# Self-Check: Redesigning an Antibody Fv Against Ribosomal Protein eL30

The surface to be covered is a helix near the start of the target, the turn and strand that follow it, and a loop much later in the chain. The helix is rich in positive charge, while the strand and late loop offer greasy patches and exposed backbone. The target is the large ribosomal subunit protein eL30 from a Hadesarchaea archaeon, and the binder is an antibody Fv made of VH and VL.

No measurement backs the structures or the binding outcomes here; all of them are computed predictions.

Target sequence: MDMEKELARAMQTGKVVLGTDRSLKAVKRGEAKLVILASNCPEDVADDFKHYSKISELKVIHLDKNSRELGIICGVPFTVNVLAVIDPGDSAILSAVGSG

Starting binder, the first baseline: VH: DVQLQESGPSLVKPSQTLSLTCSVTGDSSLLPRMSWIRKFPGNRLEYMGFVYYEEYAAYNPSLKSRISITRDTSKNQYYLDLNSVTTEDTATYYCANVLKGYWGQGTLVTVSA VL: DIVLTQSPATLSVTPGNSVSLSCRASQSISTLLHWYQQKSHESPRLLIKYTSESASGIPSRFSGSGSGTDFTLSINSVETEDFGMYFCQQQYGALSTFGGGTKLEIK

Predicted starting complex, target first:
């Protein structure tokens, strides 16, 4: 499974929220199905999301891409530390995280 | 099905603002991304930019100071504004959701004194 | 900017023959490359997405391959309806770009 390709597909055909604050709001509202963290995501930010994955069925993963690279994959001109997948669209991104 | 239709002037004078509307009909009220693409005489395509579901937008750097792409969810419409046009902006303009394969028919805009 | 160089600029072919169209990127774009057909007076039509995935409703005679910097659109047994312009597009990073196009014409 090419996670980078499936994230690009989710951006183009589904609904993905970019940014720490927007992603946390989506998680708190129960709208997020997957959270992806950049490899250089600040530890305190990452810990907030990992807390929600421990107390819910939300999956939280690190991608082996820094925040600049993650912005590139998402097709945006800014860095992305955190994103939340709301609707995978035509992507297989939720299946890639497996047995959740 | 989803249909996209560009509308606006076919002739614009240099230094004016080109304003185009993309109207969306069909089962498309939640289309997350709309792009504007133009085709110059000579068949060169240029990606101009997009607006995304959360109303953030990104633009081609060559157009950044002149371009605005916005949407009106209540009207199911998307807008392109291109300021300070010159004859080099003469092109056929398309709105599209590229990977869903929805393209408008395109509208030719001529910039001429 | 990521430059996409398409070759040849024009390709003349007799219906029934097979052809390959090339798209070369100025840097690696992974597999984030799409192919379009545009006939006269029509909007672009998505053929292949992400290098090798056929778009909905596209005949099986169209296929794509490649990765990194070198990409190919193959048309097996060209039909008369296939003549027109073919463009590649990359969506690697914030600025998408298109290739200059290949005109497929009847020999």
């Amino acid at each position: 499974m090419d996670m980078e390709k499936e994230l690009a597909r989710a951006m183009q055909t589904g609904k993905v929220v970019l940014g720490t604050d927007r992603s946390l709001k989506a998680v708190k509202r129960g709208e997020a199905k997957l959270v992806i963290l950049a490899s250089n995501c600040p530890e305190d930010v990452a810990d907030d999301f990992k807390h929600y994955s421990k107390i819910s069925e939300l999956k939280v993963i690190h991608l082996d891409k820094n925040s600049r690279e993650l912005g590139i994959i998402c097709g945006v001109p800014f860095t992305v530390n955190v994103l939340a997948v709301i609707d995978p669209g035509d992507s297989a991104i939720l299946s890639a995280v497996g047995s959740g | 099905d989803v249909q996209l239709q560009e509308s606006g002037p076919s002739l614009v004078k240099p230094s004016q603002t080109l304003s185009l509307t993309c109207s969306v009909t069909g089962d498309s009220s939640l289309l997350p991304r709309m792009s504007w693409i133009r085709k110059f005489p000579g068949n060169r395509l240029e990606y101009m930019g997009f607006v995304y579901y959360e109303e953030y937008a990104a633009y081609n750097p060559s157009l950044k100071s002149r371009i605005s792409i916005t949407r009106d969810t209540s009207k199911n419409q998307y807008y392109l504004d291109l300021n300070s046009v010159t004859t080099e902006d003469t092109a056929t303009y398309y709105c599209a959701n590229v990977l869903k394969g929805y393209w408008g028919q395109g509208t030719l805009v001529t910039v001429s004194a | 900017d990521i430059v996409l160089t398409q070759s040849p600029a024009t390709l003349s072919v007799t219906p029934g023959n097979s052809v390959s169209l090339s798209c070369r990127a100025s840097q690696s774009i992974s597999t984030l490359l799409h192919w379009y057909q545009q006939k006269s007076h029509e909007s672009p039509r998505l053929l292949i997405k992400y290098t090798s995935e056929s778009a909905s409703g596209i005949p099986s005679r169209f296929s794509g391959s490649g990765s990194g910097t070198d990409f190919t659109l193959s048309i097996n047994s060209v039909e008369t309806e296939d003549f027109g312009m073919y463009f590649c597009q990359q969506q690697y990073g914030a600025l998408s770009t298109f290739g200059g196009g290949t005109k497929l014409e009847i020999k």

Numbering runs sequentially along each chain. In the starting model, VL Tyr50 and Glu53 sit at the helix, by Lys5 and Arg9 of the target. VH Arg33 and Leu99 lie against Gln12, and VH Tyr52 and Tyr53 cover Met11 and Lys15. VH Tyr56 and VL Ala94 reach the late loop, at Val76 to Phe78. Each candidate below changes the current baseline and replaces it only if predicted to bind better.

## VH Arg33Tyr with VL Lys49Leu

Problem: Arg33 is in CDR-H1 and Lys49 in the VL framework. How does the double replacement bind compared with the baseline?

Solution: It is predicted to bind about as the baseline does, so the baseline stays. Arg33 lies against target Gln12; Tyr33 covers Gln12 and Met11. Lys49 sits near Arg9, a like charge, and Leu49 only grazes it. VL Gln91 also gains a hydrogen bond to Gln12. Plausibly, an aromatic ring can stand in for arginine's long chain here.

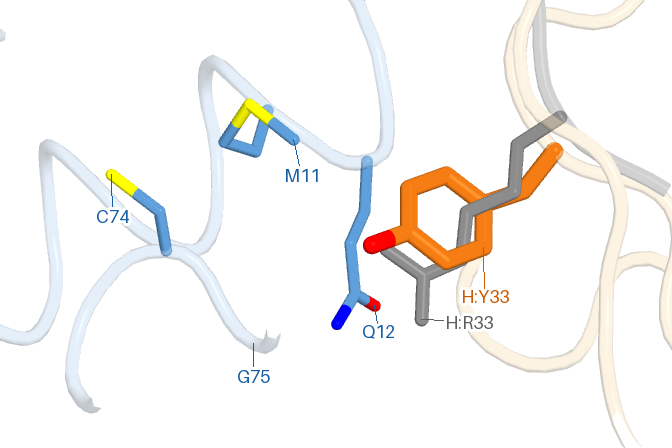
Close-up of VH Arg33Tyr, old side chain gray and new one orange, with target residues Met11, Gln12, Cys74 and Gly75 in blue. Each close-up shows one of several predicted models, with close polar atoms joined by dashes; the description keeps to bonds found in a majority of the models.

## VL Tyr50Pro with VL Tyr92Phe

Problem: Tyr50 is in CDR-L2, Tyr92 in CDR-L3. Are these replacements a good idea or a bad one for binding?

Solution: A bad idea; predicted binding drops sharply, and the baseline stays. Tyr50 rests on target Lys5 and Arg9, and its side chain hydrogen-bonds to the backbone of Arg9. Tyr92 covers Ile72. The model gives no reliable placement for the candidate, so its new contacts cannot be read. Proline has neither ring nor hydroxyl to replace what Tyr50 offers, which may contribute, but the two changes are not separated.

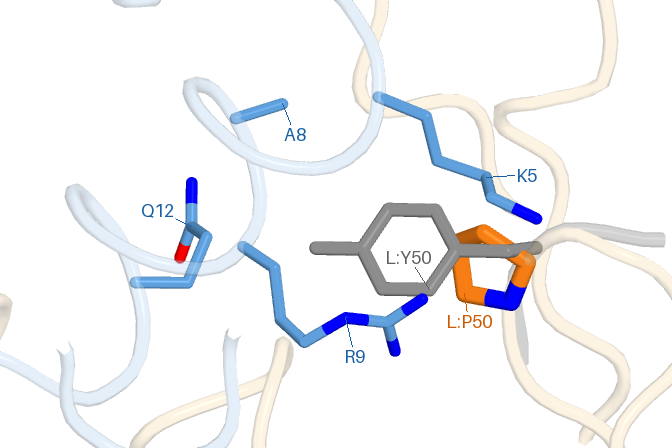
Close-up of VL Tyr50Pro, laid onto the earlier design's pose, with target residues Lys5, Ala8, Arg9 and Gln12.

## VH Tyr53Phe

Problem: This CDR-H2 replacement removes only a hydroxyl. Is it worth making for binding?

Solution: Not for binding; no real change is predicted, and the baseline stays. Tyr53 lies over target Lys15, and Phe53 does the same. VH Glu55 additionally comes to rest on Arg22. The likely reading is that the ring matters to this contact and the hydroxyl adds little.

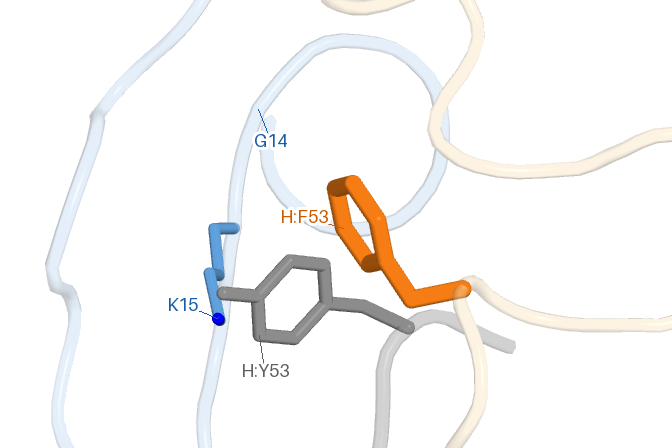
Close-up of VH Tyr53Phe with target residues Gly14 and Lys15.

## VH Arg33Leu with VH Tyr53Lys

Problem: One replacement removes a charge in CDR-H1, and the other adds one in CDR-H2. How does the candidate bind compared with the baseline?

Solution: It is predicted to bind far more weakly, and the baseline stays. Arg33 had covered target Gln12, and Tyr53 had covered Lys15. The candidate has no trustworthy modelled pose, so its contacts are unknown. One possible reason is that Lys53 would bring positive charge towards the positive Lys15, though Arg33Leu may share the blame.

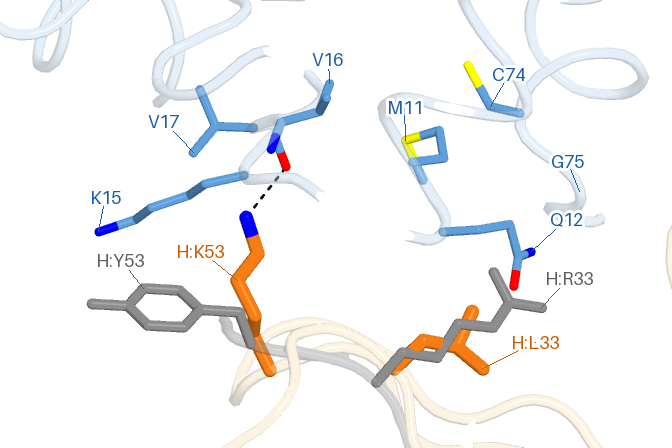
Close-up of VH Arg33Leu and Tyr53Lys with target residues Met11, Gln12, Lys15, Val16, Val17, Cys74 and Gly75.

## VH Lys100Asn with VL Ala94His

Problem: Both replacements are in third CDR loops, one per chain. Good idea or bad idea for binding?

Solution: Neither, really; predicted binding holds about steady, and the baseline stays. Lys100 lies on target Thr13, while the shorter Asn100 makes only slight contact with Gln12, Thr13 and Asp90. His94 keeps Ala94's contacts with Val76 and Pro77. Elsewhere VH Ala58 loses Pro77, while VH Pro32 gains Gly14 and VH Glu55 gains Arg22. These small losses and gains may offset one another.

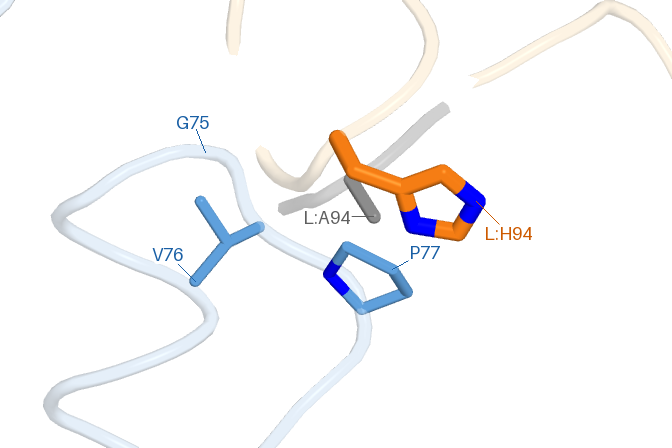
Close-up of VL Ala94His with target residues Gly75, Val76 and Pro77.

## VH Tyr53Glu with VL Tyr92His

Problem: An aromatic in CDR-H2 becomes acidic, and one in CDR-L3 becomes histidine. Is the pair worth making?

Solution: Probably not for binding, since no clear change is predicted; the baseline stays. Tyr53 covers target Lys15, whereas Glu53 hardly meets it. His92 still covers Ile72, as Tyr92 did, and VH Glu55 gains contact with Arg22. Histidine is also a flat ring, which may be why the Ile72 contact survives.

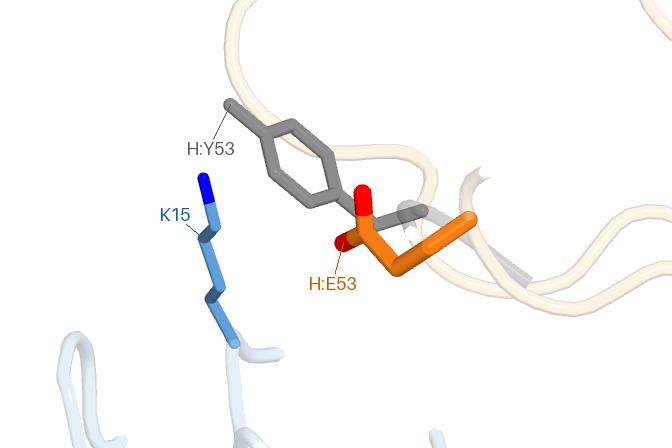
Close-up of VH Tyr53Glu with target residue Lys15.

## VH Phe50Val with VH Glu54Lys

Problem: Both replacements are in CDR-H2. How does this candidate bind compared with the baseline?

Solution: It is predicted to bind more weakly, and the baseline stays. Phe50 brushes target Gly75 and Val76; Val50 has no lasting contact. Position 54 touches nothing steadily before or after. Nearby, VH Tyr56 loses Leu18 and VH Ala58 loses Pro77. Valine's smaller side chain may simply reach less far, but Glu54Lys cannot be ruled out as a cause.

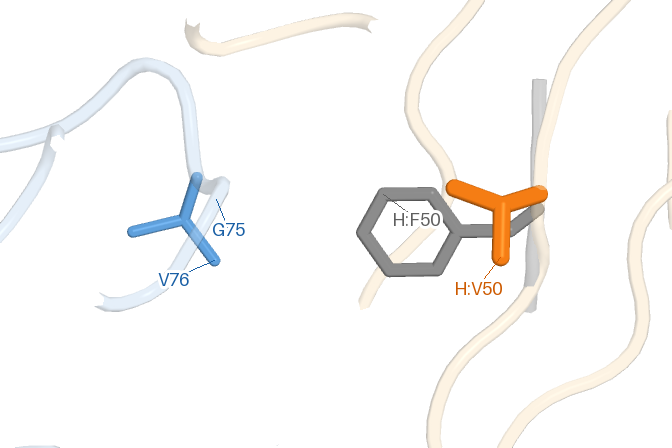
Close-up of VH Phe50Val with target residues Gly75 and Val76.

## VH Tyr56Met with VH Val98Gly

Problem: One replacement is in CDR-H2 and the other in CDR-H3. Good idea or bad idea for binding?

Solution: A good idea; predicted affinity rises, and both replacements join the baseline. Met56 keeps the contacts Tyr56 had with target Leu18, Val76 and Phe78. Position 98 has no steady contact with either residue. VL Leu32 now covers Ala8. Methionine suits a greasy patch, but these contacts don't really explain the gain, and neither replacement can be credited alone.

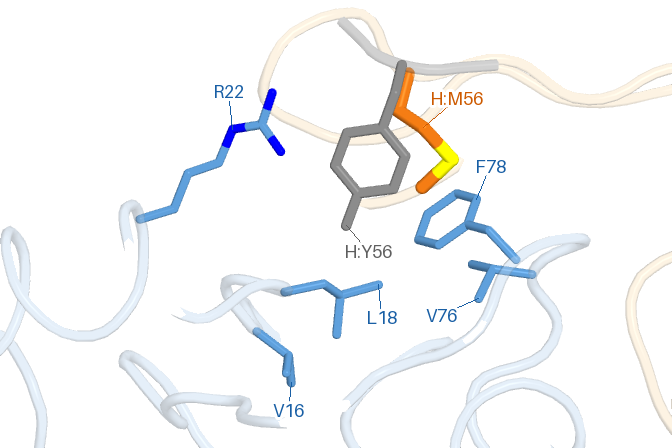
Close-up of VH Tyr56Met with target residues Val16, Leu18, Arg22, Val76 and Phe78.

## VL Thr31Ser with VL Leu32Pro

Problem: These neighbours are in CDR-L1. Is replacing both worth it for binding?

Solution: Probably not; binding is predicted to fall a long way, and the baseline stays. Thr31 lightly touches target Asp2 and Lys5, and Ser31 keeps only the Lys5 touch. Leu32 covers Ala8, while Pro32 has no steady contact. Losing leucine's greasy contact with the helix is a likely factor, though the pair was tried only together.

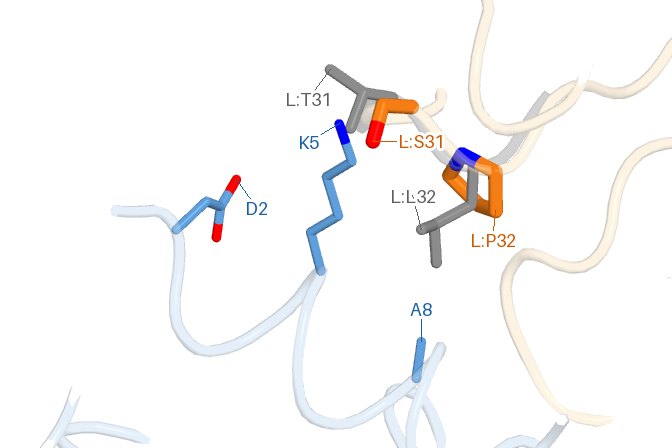
Close-up of VL Leu32Pro and Thr31Ser with target residues Asp2, Lys5 and Ala8.

## VH Tyr53Trp

Problem: This CDR-H2 replacement swaps one aromatic for a larger one. How does it bind compared with the baseline?

Solution: It is predicted to bind more tightly, and Trp53 joins the baseline. Tyr53 covers only target Lys15. Trp53 covers Lys15, Val17 and Ile86, and its side chain hydrogen-bonds to the backbone of Val16. The bigger ring system probably helps by reaching the greasy strand residues while keeping the lysine contact.

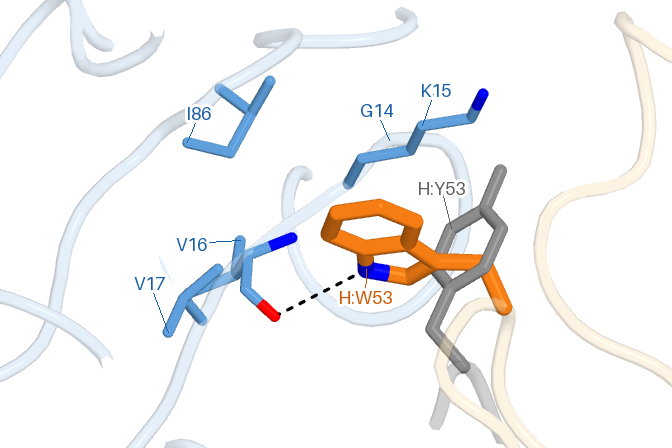
Close-up of VH Tyr53Trp with target residues Gly14, Lys15, Val16, Val17 and Ile86.

## VH Phe50Leu with VL Tyr50Ser

Problem: Position 50 is replaced in both chains, each time removing a ring. Good idea or bad idea?

Solution: A bad idea; predicted binding drops, and the baseline stays. VH Phe50 grazes target Gly75, and Leu50 has no steady contact. VL Tyr50 covers Lys5 and Arg9; Ser50 still touches Lys5 and hydrogen-bonds to Arg9. VL Ser30 gains a hydrogen bond to Glu4, but VH Tyr52 loses its bonds to the Gly14 and Val16 backbone, and VH Trp53 loses its own to Val16. Serine's small size may cost coverage, but the shares are unresolved.

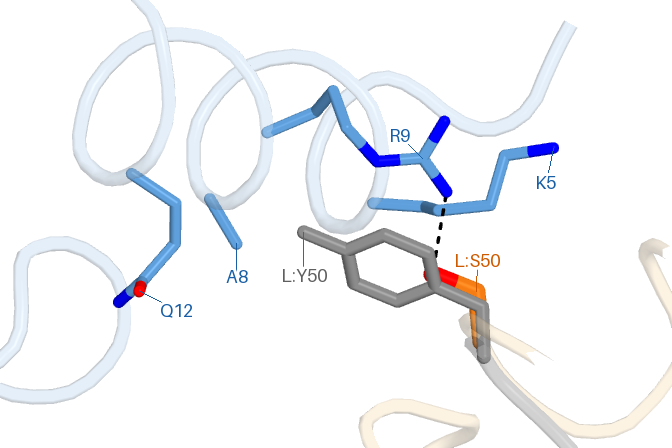
Close-up of VL Tyr50Ser with target residues Lys5, Ala8, Arg9 and Gln12.

## VH Phe50Ile with VH Trp53Tyr

Problem: Both replacements are in CDR-H2, and the second restores an earlier residue. Is the pair worth making?

Solution: Probably not; a large fall in binding is predicted, and the baseline stays. Phe50 grazes target Gly75. Trp53 covers Lys15, Val17 and Ile86 and bonds to the Val16 backbone. The candidate's pose is too uncertain to read. Giving up tryptophan's larger surface is a plausible part of the loss, but Phe50Ile came with it.

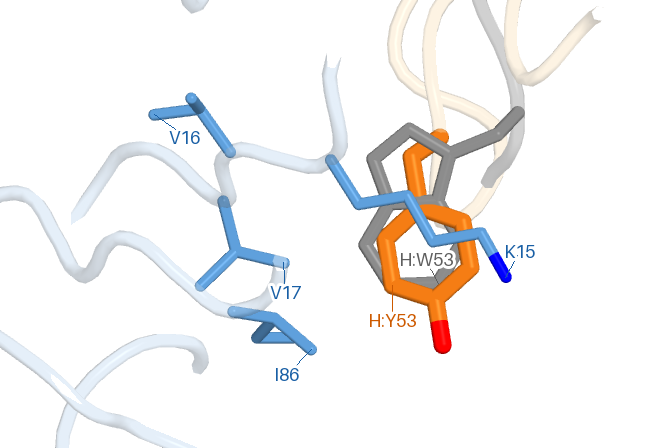
Close-up of VH Trp53Tyr with target residues Lys15, Val16, Val17 and Ile86.

## VL Lys49Tyr with VL Ala94Gln

Problem: One replacement is in the framework, the other in CDR-L3. How does the candidate bind compared with the baseline?

Solution: It is predicted to bind far more weakly, and the baseline stays. Lys49 is a like charge near target Arg9, which Tyr49 only skims. Ala94 covers Val76 and Pro77; Gln94 keeps only Pro77. The backbone-to-backbone hydrogen bond between VL Gly93 and Ile72 also disappears. Glutamine, larger and polar, may fit poorly beside Val76, though Lys49Tyr is not excluded.

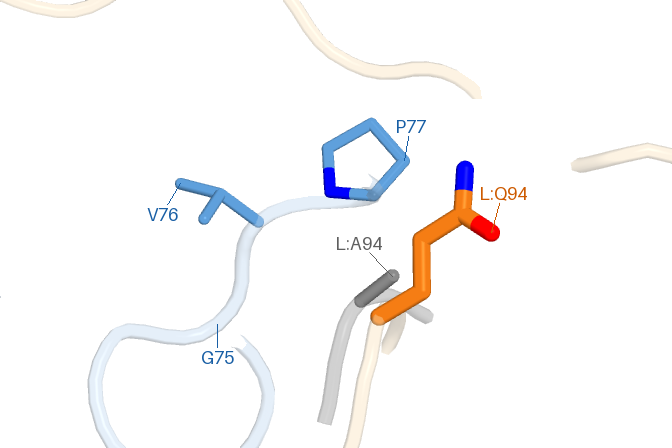
Close-up of VL Ala94Gln with target residues Gly75, Val76 and Pro77.

## VL Tyr50Arg

Problem: A CDR-L2 aromatic becomes a long, positive side chain. Good idea or bad idea for binding?

Solution: A bad idea; predicted binding drops sharply, and the baseline stays. Tyr50 covers target Lys5 and Arg9. No dependable pose emerges for Arg50, so its contacts stay unknown. The likely trouble is repulsion, as a positive charge is being added beside two others. With no second replacement, the predicted loss belongs to this change.

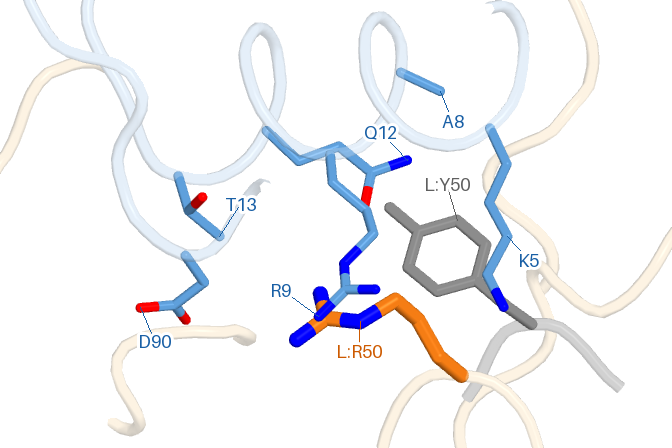
Close-up of VL Tyr50Arg with target residues Lys5, Ala8, Arg9, Gln12, Thr13 and Asp90.

## VL Thr31Asp with VL Tyr50Glu

Problem: Two acidic residues now face a positive helix. Is that worth it for binding?

Solution: Probably not; binding is predicted to fall steeply, and the baseline stays. Thr31 only grazes target Asp2 and Lys5, while Asp31 forms a salt bridge with Lys5. Glu50 pairs with Lys5 and Arg9, where Tyr50 had covered both. Yet VL Glu53 loses its salt bridge with Lys5, and VH Arg33 its hydrogen bond to Gln12. The new acids may partly compete with Glu53, but the contacts don't fully explain so large a fall.

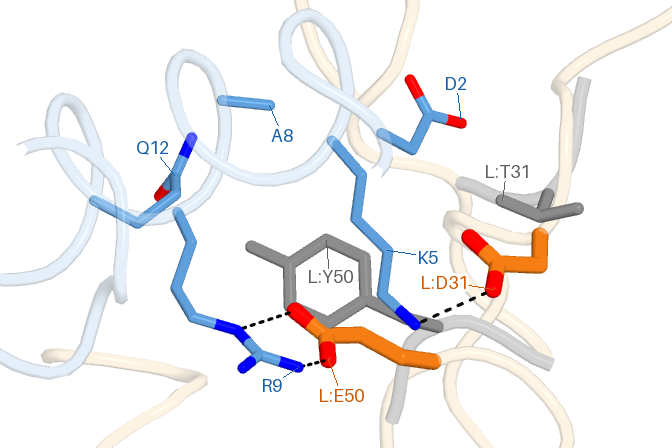
Close-up of VL Tyr50Glu and Thr31Asp with target residues Asp2, Lys5, Ala8, Arg9 and Gln12.

## VH Arg33Gln with VH Lys100Leu

Problem: Each replacement removes a positive charge, one in CDR-H1 and one in CDR-H3. How does the candidate bind compared with the baseline?

Solution: It is predicted to bind more weakly, and the baseline stays. Arg33 both covers and hydrogen-bonds to target Gln12; Gln33 keeps only the bond. Lys100 covers Thr13 and Asp90 and forms a salt bridge with Asp90, whereas Leu100 keeps only Thr13. VH Tyr52 also loses its bond to the Gly14 backbone. Uncharged leucine cannot pair with Asp90, a likely but not isolated cause.

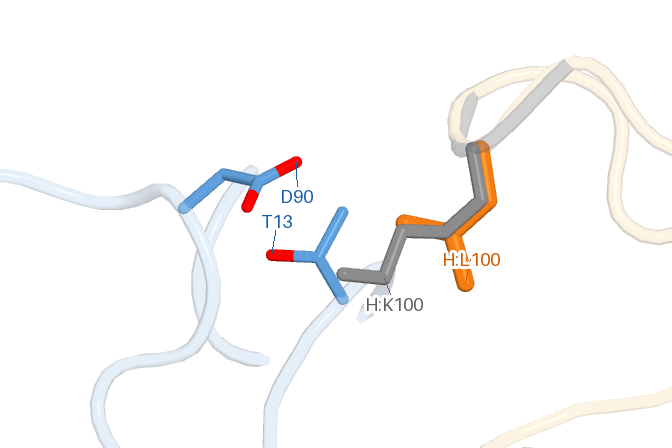
Close-up of VH Lys100Leu with target residues Thr13 and Asp90.

## VH Phe50Tyr with VH Glu54Thr

Problem: One CDR-H2 replacement adds a hydroxyl, and the other removes a charge. Good idea or bad idea for binding?

Solution: A good idea; affinity is predicted to rise, and both replacements join the baseline. Phe50 grazes target Gly75, while the side chain of Tyr50 hydrogen-bonds to its backbone. Glu54 gives up a salt bridge with Arg22, and Thr54 barely meets Val16 and Arg22. Contacts from VH Tyr52 to Gly14, VH Trp53 to Ile86 and VL Gln91 to Gln12 also go. Tyrosine's added polar group may outweigh these losses, but the pair was not split.

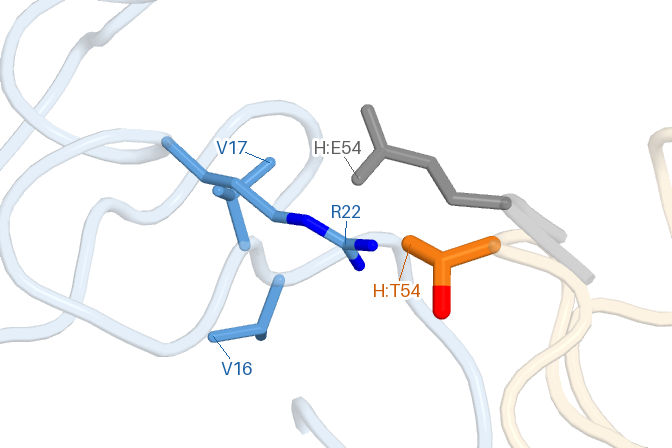
Close-up of VH Glu54Thr with target residues Val16, Val17 and Arg22.

## The Final Design

The last baseline is the best design overall. It carries VH Phe50Tyr, Trp53 in place of Tyr53, Glu54Thr, Tyr56Met and Val98Gly, with VL unchanged, and is predicted to bind far better than the start.

Final binder: VH: DVQLQESGPSLVKPSQTLSLTCSVTGDSSLLPRMSWIRKFPGNRLEYMGYVYWTEMAAYNPSLKSRISITRDTSKNQYYLDLNSVTTEDTATYYCANGLKGYWGQGTLVTVSA VL: DIVLTQSPATLSVTPGNSVSLSCRASQSISTLLHWYQQKSHESPRLLIKYTSESASGIPSRFSGSGSGTDFTLSINSVETEDFGMYFCQQQYGALSTFGGGTKLEIK

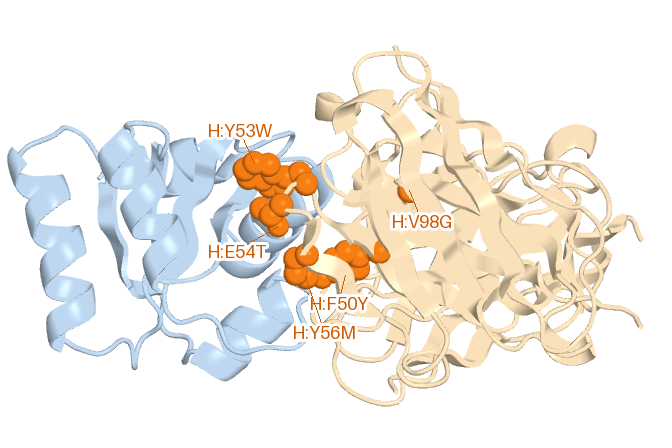
The whole final complex, target pale blue and binder pale orange, with the side chains that differ from the start as orange spheres.

## What This Target Wants From a Binder

The predictions favor an aromatic at VL Tyr50, over target Lys5 and Arg9. Arginine there is predicted to be very costly on its own; proline, serine and glutamate also fared badly, though always with partners. VL Glu53 supplies the acid this positive helix welcomes, but adding more acid nearby did not help.

At VH 53, a large aromatic is favored against Lys15 and the strand. Tryptophan is the clearest gain, having been tried alone; lysine is best avoided, with some doubt because it came paired. At VH 50, tyrosine appears in a better candidate, while valine, leucine and isoleucine appear only in worse ones, each alongside another change.

Near the late loop, methionine at VH 56 suits Val76 and Phe78, and a small residue at VL 94 is a safe choice, though histidine was tolerated. VL Leu32 looks worth keeping against Ala8, and proline there is a risk. At VH 33, arginine or tyrosine seems preferable to leucine or glutamine beside Gln12. VH Lys100 can pair with Asp90; leucine cannot, although asparagine cost little in an earlier baseline.